Designing a minibinder against a bacterial VOC family protein

Target, a bacterial VOC family protein: MGRPVVHFEIGCRDKAKTGDFFSRLFDWQIQDAGPAGIIDTASGQGIAGHITALGHEPHNYTMFYVEVEDVQASLDKAVELGGAKVVGPIPIPTGTFAWFKDPEGNVIGLVKTNN

Starting binder: SLRELALALIFGLIYDASQLYRRYAREEREGGGTREERRERKRKFEREFEEIVEEMERLLELYEELEAEEQ

Backbone model:
Amino acid sequence: MGRPVVHFEIGCRDKAKTGDFFSRLFDWQIQDAGPAGIIDTASGQGIAGHITALGHEPHNYTMFYVEVEDVQASLDKAVELGGAKVVGPIPIPTGTFAWFKDPEGNVIGLVKTNN
Amino acid sequence: SLRELALALIFGLIYDASQLYRRYAREEREGGGTREERRERKRKFEREFEEIVEEMERLLELYEELEAEEQ
Repeated sequence: MGRPVVHFEIGCRDKAKTGDFFSRLFDWQIQDAGPAGIIDTASGQGIAGHITALGHEPHNYTMFYVEVEDVQASLDKAVELGGAKVVGPIPIPTGTFAWFKDPEGNVIGLVKTNN
Repeated sequence: SLRELALALIFGLIYDASQLYRRYAREEREGGGTREERRERKRKFEREFEEIVEEMERLLELYEELEAEEQ
């Protein structure tokens, strides 16, 4: 069974400017959260995401997160298929996440959410 | 390194904040309850969300200190 894309992320230098842009363009609701802005598209469908302005490189990027049953197992398989681990698994109160690169160098997130 | 760990934890906390916000938004759309029950759900959400943001900010300060020391 295929695994769903459940979350997206937009990296930027200027959180306020980027948030304002998308709020005006798409009517997204963005909740301030320190170095991040939490995105609710307010559409009643699709997925949610966040913007991030942490000062790391590259600053400007888009990425998405795939929900899996076992983050470590998915990372291991990604490496076997020619990708590379970037970070994780990192346990968090709501679950576990990680990042990996595909063979072309695109960074993709993995999450498992505890219910 | 310690700097890389701090950065990774901040990303994890952002995801936590997003999940908390989505849960609260869903409960507000679907949940009923008295005026007082709705206020209590909101207060709980606000406390928890603020705690996550405060932790993010502490880790960001640490990350910035560690990055400056790598001159």

All structures and outcomes here are computed predictions, with no laboratory measurement behind them.

Round 1. Binder residues E27 in helix 1 and A68 in helix 2 make no lasting contact with the target. What do the replacements E27L and A68E do? Result: Predicted affinity holds level, and the starting design remains the baseline. Neither new side chain engages the target, which probably explains the indifference.

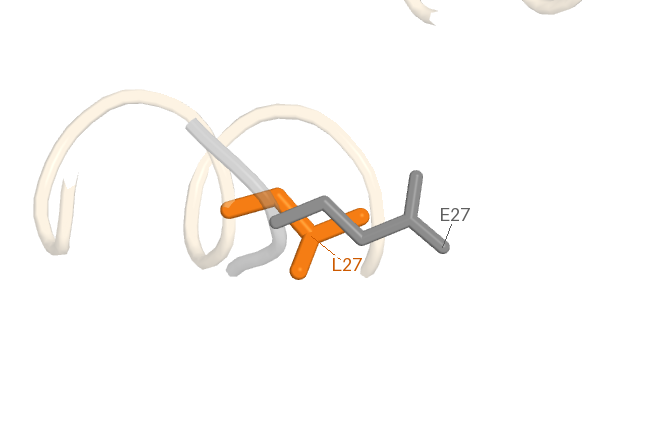
E27L, with no target residue near enough to draw; close-ups show the old side chain in gray, the new in orange and target residues in blue. Dashes in these pictures mark polar contacts in a single prediction; only those that persist from model to model count as bonds in the text.

Round 2. In helix 1, Y15 lies against target H7 and V111, while A25 grazes target D40. How does the binder fare with Y15L and A25R? Result: Predicted affinity rises, and both replacements enter the baseline. L15 meets target H7, Y65 and F97, while R25 rests on target Q29 and forms a salt bridge with target D40. A better fit among the aromatic rings, the new charge pair or both could be responsible.

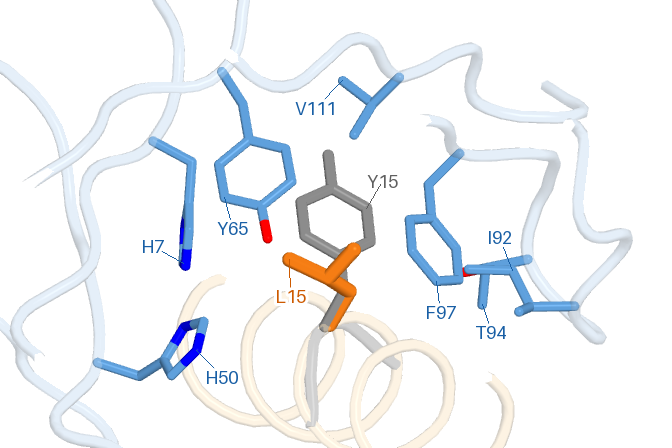
Y15L among target residues including H7, Y65, F97 and V111.

Round 3. Further along helix 1, R22 brushes target V6 and A48, and R29 forms a salt bridge with target D40. What follows from R22K and R29Q? Result: The design is expected to bind about as well, so the baseline stands. K22 keeps the same faint contacts, Q29 loses the bridge, and binder L7 gains contact with target H56. The bridge seems dispensable, perhaps because binder R25 also pairs with that aspartate.

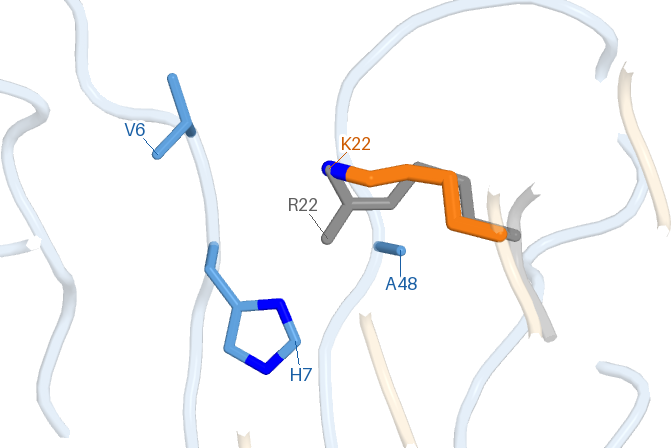
R22K beside target V6, H7 and A48.

Round 4. Binder R22 still only skims target V6 and A48. What does R22F do by itself? Result: The design is expected to be a stronger binder and becomes the baseline. F22 settles against target I38, D40 and A48. Binder L7 gains target H56 and binder L60 gains target L54, while the R29 salt bridge disappears. A flat, nonpolar ring probably covers this patch better than flexible, charged arginine or lysine.

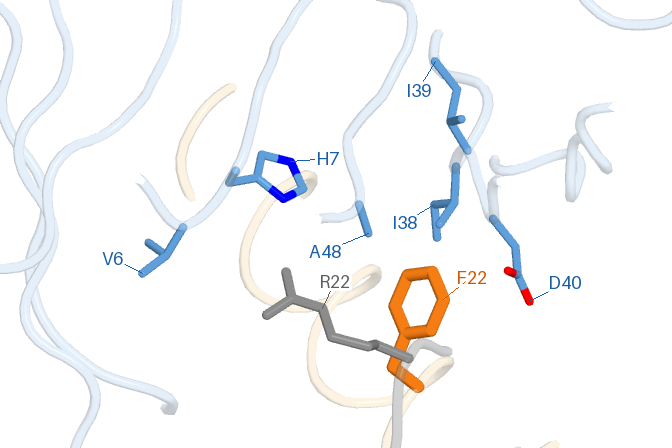
R22F with target residues including I38, D40 and A48.

Round 5. F11 in helix 1 is surrounded by target E9, T52, L54, H56, F97 and W99. What is the effect of F11I? Result: Predicted affinity hardly moves, and the baseline keeps F11. The smaller isoleucine retains only target F97 and W99. The contacts do not explain why losing the rest costs so little.

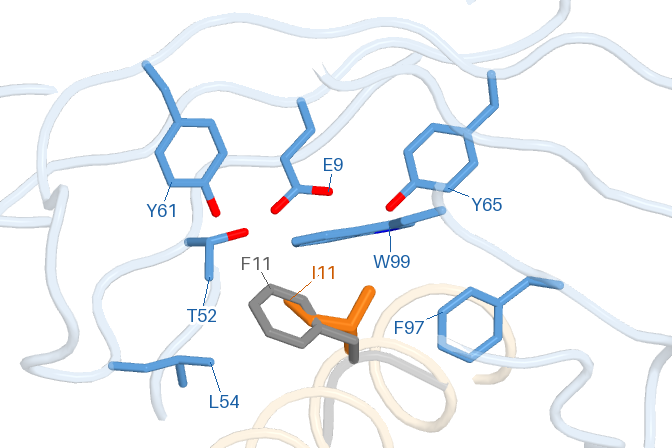
F11I near target residues including T52, L54, F97 and W99.

Round 6. In helix 1, G12 lightly touches target I92 and F97, and A17 just reaches target I38. What happens with G12L and A17I? Result: Predicted affinity falls, and both are dropped. L12 contacts target I90, I92, F97 and W99, and I17 meets target A33. However, binder F11, D16 and S18 lose their respective contacts with target F97, P93 and I38. Added bulk at either position may prop the helix away from the surface.

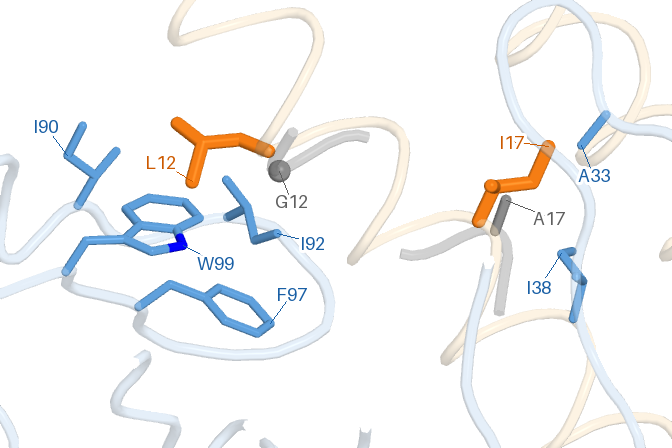
G12L and A17I with target A33, I38, I90, I92, F97 and W99.

Round 7. Binder A17 sits at the edge of target I38, and F49 in helix 2 covers target A33 and I38. How do A17L and F49I compare with the baseline? Result: A far weaker binder is predicted, and the pair is discarded. No reliable bound arrangement emerges, so the new contacts are unknown. Crowding at position 17 or loss of the ring at 49 might spoil the fit around target I38.

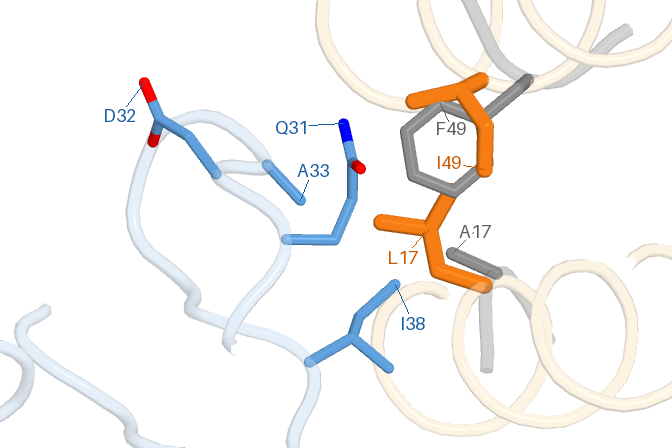
F49I and A17L beside target Q31, D32, A33 and I38.

Round 8. In helix 2, F49 rests on target A33 and I38, and L60 on target P35 and L54. What comes of F49S with L60P? Result: Predicted affinity falls sharply, leaving the baseline in place. Neither new residue holds a target contact. Contacts along helix 1 also shift, with L15 and S18 gaining target H50 while F11 loses target F97 and F22 loses target I38. Serine removes nonpolar surface and proline tends to break helices, so either could be at fault.

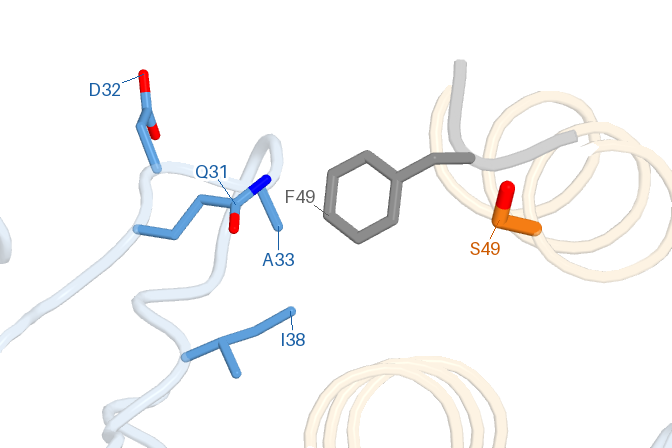
F49S beside target Q31, D32, A33 and I38.

Round 9. Binder A8 in helix 1 touches target I90, and nearby F11 contacts target E9, T52, L54, H56, F97 and W99. What do A8Y and F11Y bring? Result: There is little change in predicted affinity, and neither is kept. Y8 spans target V87 and I90. Y11 hydrogen bonds to target H56 but leaves target E9, and binder L60 loses target L54. The gains and losses may cancel.

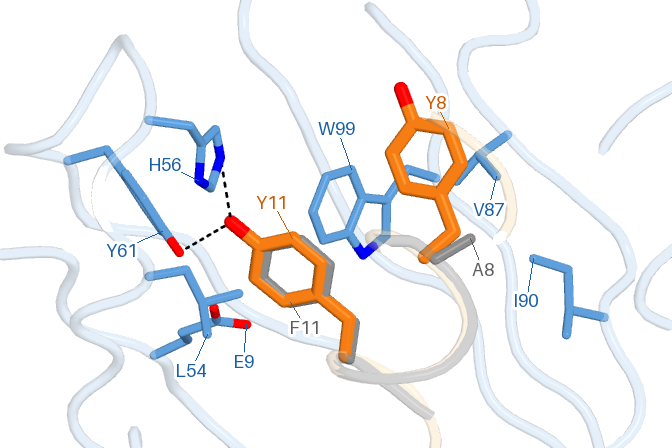
F11Y and A8Y with target residues including H56, V87, I90 and W99.

Round 10. M56 in helix 2 leans on P35 in a target loop. How does M56V fare? Result: This is expected to be a weaker binder, so M56 stays. V56 still touches target P35, while binder L7 loses target L54 and binder L15 gains target H50. Valine is shorter, branches near the backbone and suits helices less well, which may alter how the binder sits.

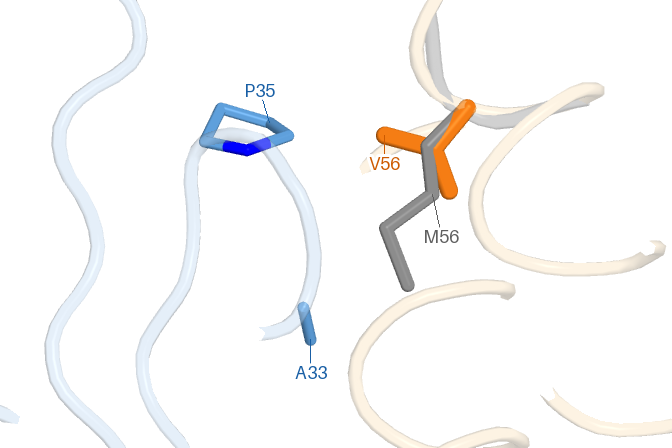
M56V next to target A33 and P35.

Round 11. Binder A17 grazes target I38, and binder F49 lies across target A33 and I38. What is the outcome of A17E and F49Y? Result: Predicted affinity falls steeply, and the baseline is retained. Both new residues contact target I38, but position 49 and binder V53 lose target A33, and binder L7 loses target L54 and H56. A charge or a hydroxyl may be costly to bury against this nonpolar patch.

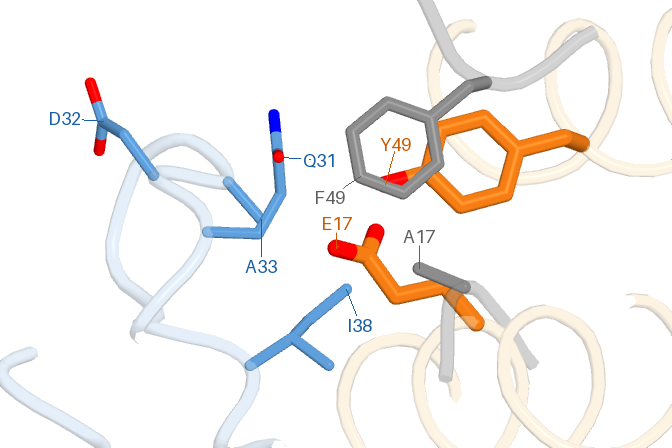
F49Y and A17E near target Q31, D32, A33 and I38.

Round 12. E67, near the end of helix 2, has no persistent target partner. Does the charge reversal E67R matter? Result: Predicted affinity is essentially unchanged, and the baseline keeps E67. R67 hydrogen bonds to the backbone of target G55. Such a peripheral bond probably gains little over bonding to water.

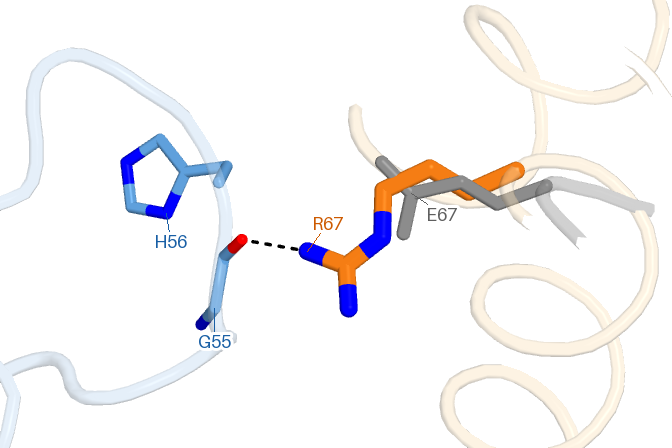
E67R alongside target G55 and H56.

Round 13. L7 in helix 1 lies on target L54 and H56, and M56 in helix 2 on target P35. What happens with L7S and M56K? Result: The design is expected to be a much weaker binder and is set aside. Its placement on the target is too uncertain to assign contacts. Both replacements trade a nonpolar side chain for a polar or charged one, plausibly undoing the packing against the target's loops.

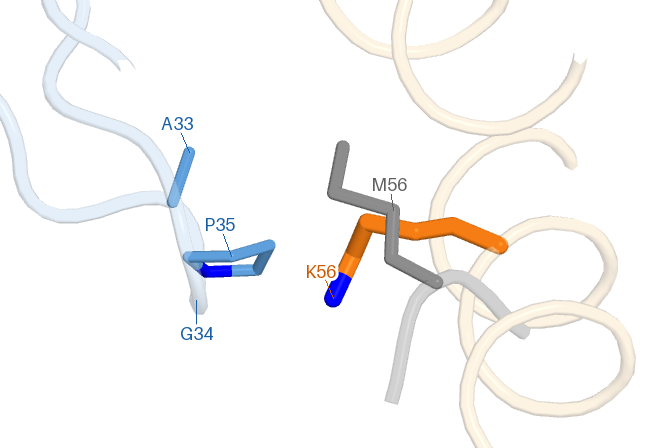
M56K next to target A33, G34 and P35.

Round 14. In helix 1, G12 skims target I92 and F97, while I14 sits against target A36 and H50. What do G12F and I14N do? Result: A large fall in predicted affinity leaves the baseline as it is. The complex cannot be modelled with confidence. A ring may not fit where glycine sits, or asparagine may serve poorly in place of a nonpolar contact.

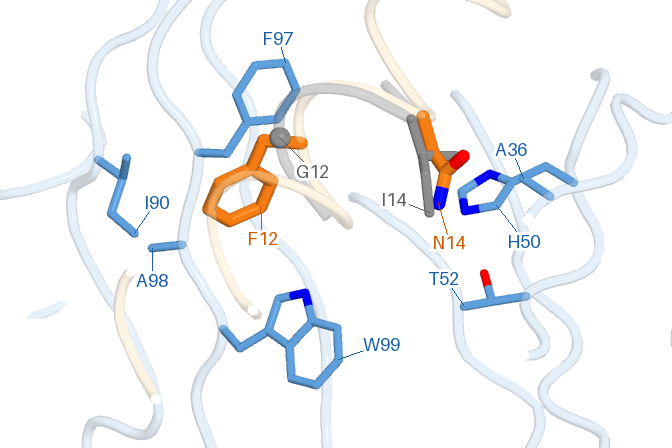
G12F and I14N among target residues including A36, H50, F97 and W99.

Round 15. I10 in helix 1 contacts target L54, and Y63 in helix 2 brushes target H56. How do I10N and Y63L perform? Result: Predicted affinity stays about the same, and neither is adopted. N10 still meets target L54, which L63 also grazes. Binder I14 gains target T52 and L54, and binder L15 gains target H50, possibly making up for the lost isoleucine.

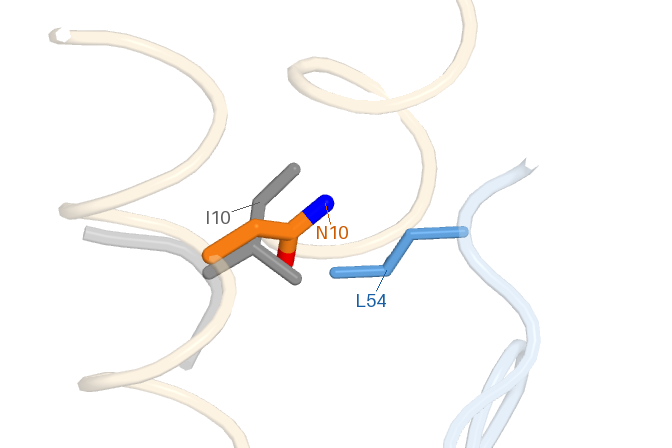
I10N beside target L54.

Round 16. In helix 1, R3 has no regular target contact, and Y21 rests on target Q31 and I38. What follows from R3A and Y21F? Result: Predicted affinity rises, and the baseline takes both. A3 remains off the interface, and F21 keeps the same partners, so the contacts offer no clear explanation. Shedding a hydroxyl near nonpolar target I38 may help, but an indirect effect of R3A cannot be excluded.

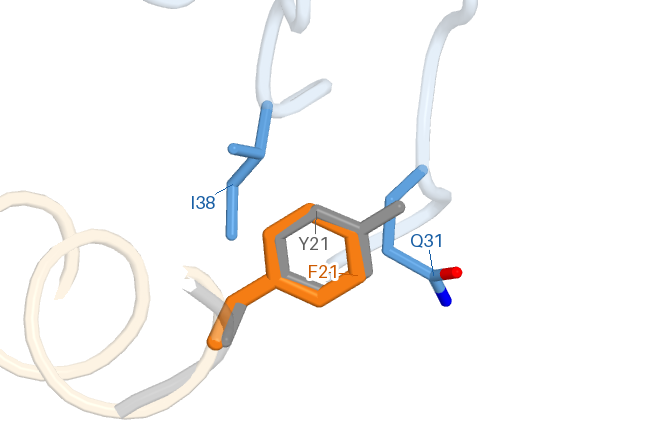
Y21F against target Q31 and I38.

Round 17. Binder L15 now contacts target Y65 and F97, and binder F21 contacts target Q31 and I38. What is the effect of L15F with F21Y? Result: A weaker binder is expected, and the baseline holds. F15 gains target H7 but loses target F97, Y21 keeps the same neighbours, and binder F11 exchanges target H56 for target E9. Together with rounds 2 and 16, this suggests a preference for leucine at 15, phenylalanine at 21 or both, though neither is tested alone.

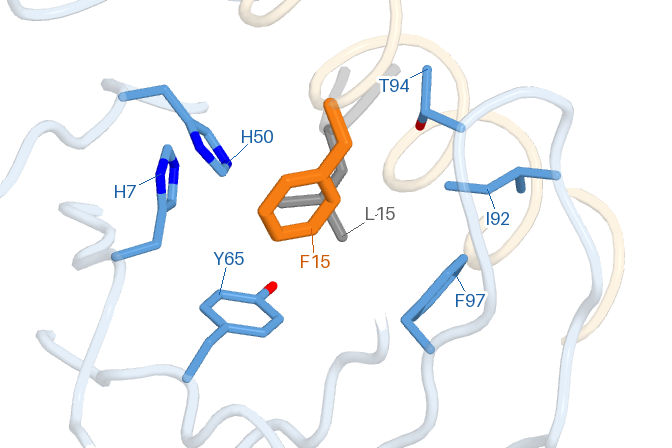
L15F among target residues including H7, Y65 and F97.

Round 18. Binder L7 presses on target L54 and H56, and binder F22 on target I38, D40 and A48. How does the design fare with L7Q and F22H? Result: Predicted affinity falls, so neither is carried forward. Q7 only grazes its partners, and binder L60 loses target P35 and L54. H22 keeps its contacts and hydrogen bonds to the backbone of target I39, while binder R25 bonds to target Q29. The new hydrogen bonds apparently fail to repay the lost nonpolar packing.

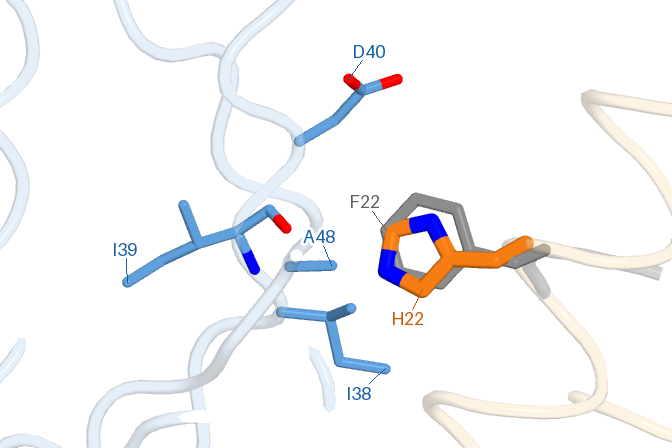
F22H with target I38, I39, D40 and A48.

Round 19. In helix 1, S18 touches target I38, while L20 has no lasting target contact. What do S18A and L20A change? Result: Predicted affinity is much the same, and the baseline stays. A18 still meets target I38 and A20 remains clear of the target, suggesting that neither the hydroxyl nor the leucine contributes much.

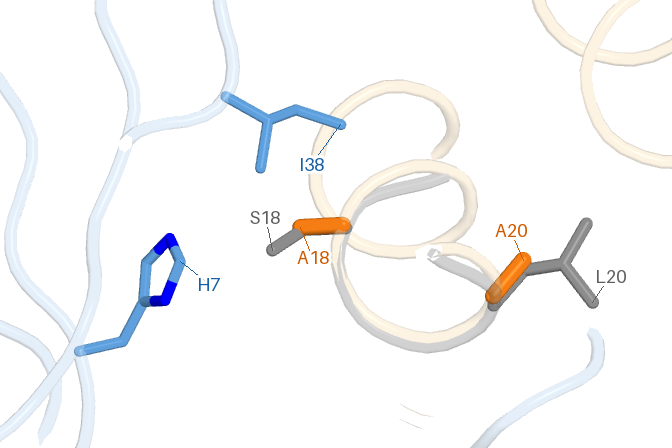
S18A and L20A with target H7 and I38.

The best design is the baseline from round 16, carrying R3A, Y15L, Y21F, R22F and A25R. It is expected to be a far stronger binder than the starting design, and its interface is modelled with confidence.

Final binder: SLAELALALIFGLILDASQLFFRYRREEREGGGTREERRERKRKFEREFEEIVEEMERLLELYEELEAEEQ

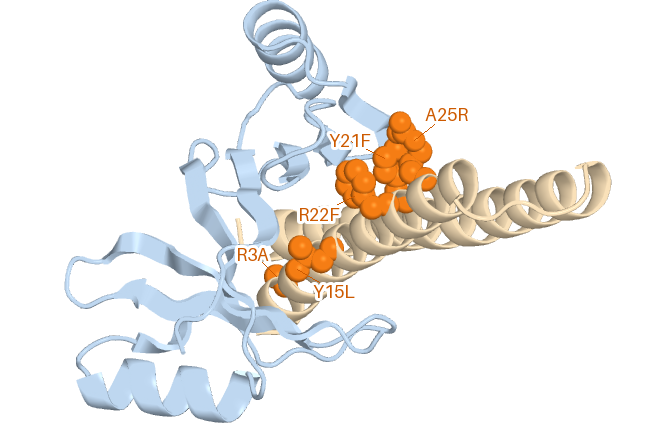
The whole final complex, with the target in pale blue, the binder in pale orange and side chains that differ from the start as orange spheres.

The predictions favor a largely nonpolar face spread across both binder helices. On helix 1, L7 covers target L54 and H56, F11 reaches target F97 and W99, I14 meets target A36 and H50, and L15 fits against target Y65 and F97. The rings of binder F21 and F22 gather around target I38, with F22 the only gain traced to a single replacement. On helix 2, F49 and V53 cover target A33, while M56 and L60 meet target P35, and methionine is favored over valine at 56. Two polar contacts complete the modelled face, though neither is tested alone: binder D16 hydrogen bonds to target T94, and binder R25 pairs with target D40.

The predictions also favor keeping binder positions 12 and 17 small, retaining phenylalanine at 49, and avoiding polar side chains at 7, 14 and 56 or proline at 60. These cautions come from paired replacements, so the individual blame is uncertain. Positions 8, 10, 11 and 18 appear more tolerant. Extra contacts or hydrogen bonds do not by themselves raise predicted affinity, particularly when existing nonpolar packing is lost along the way.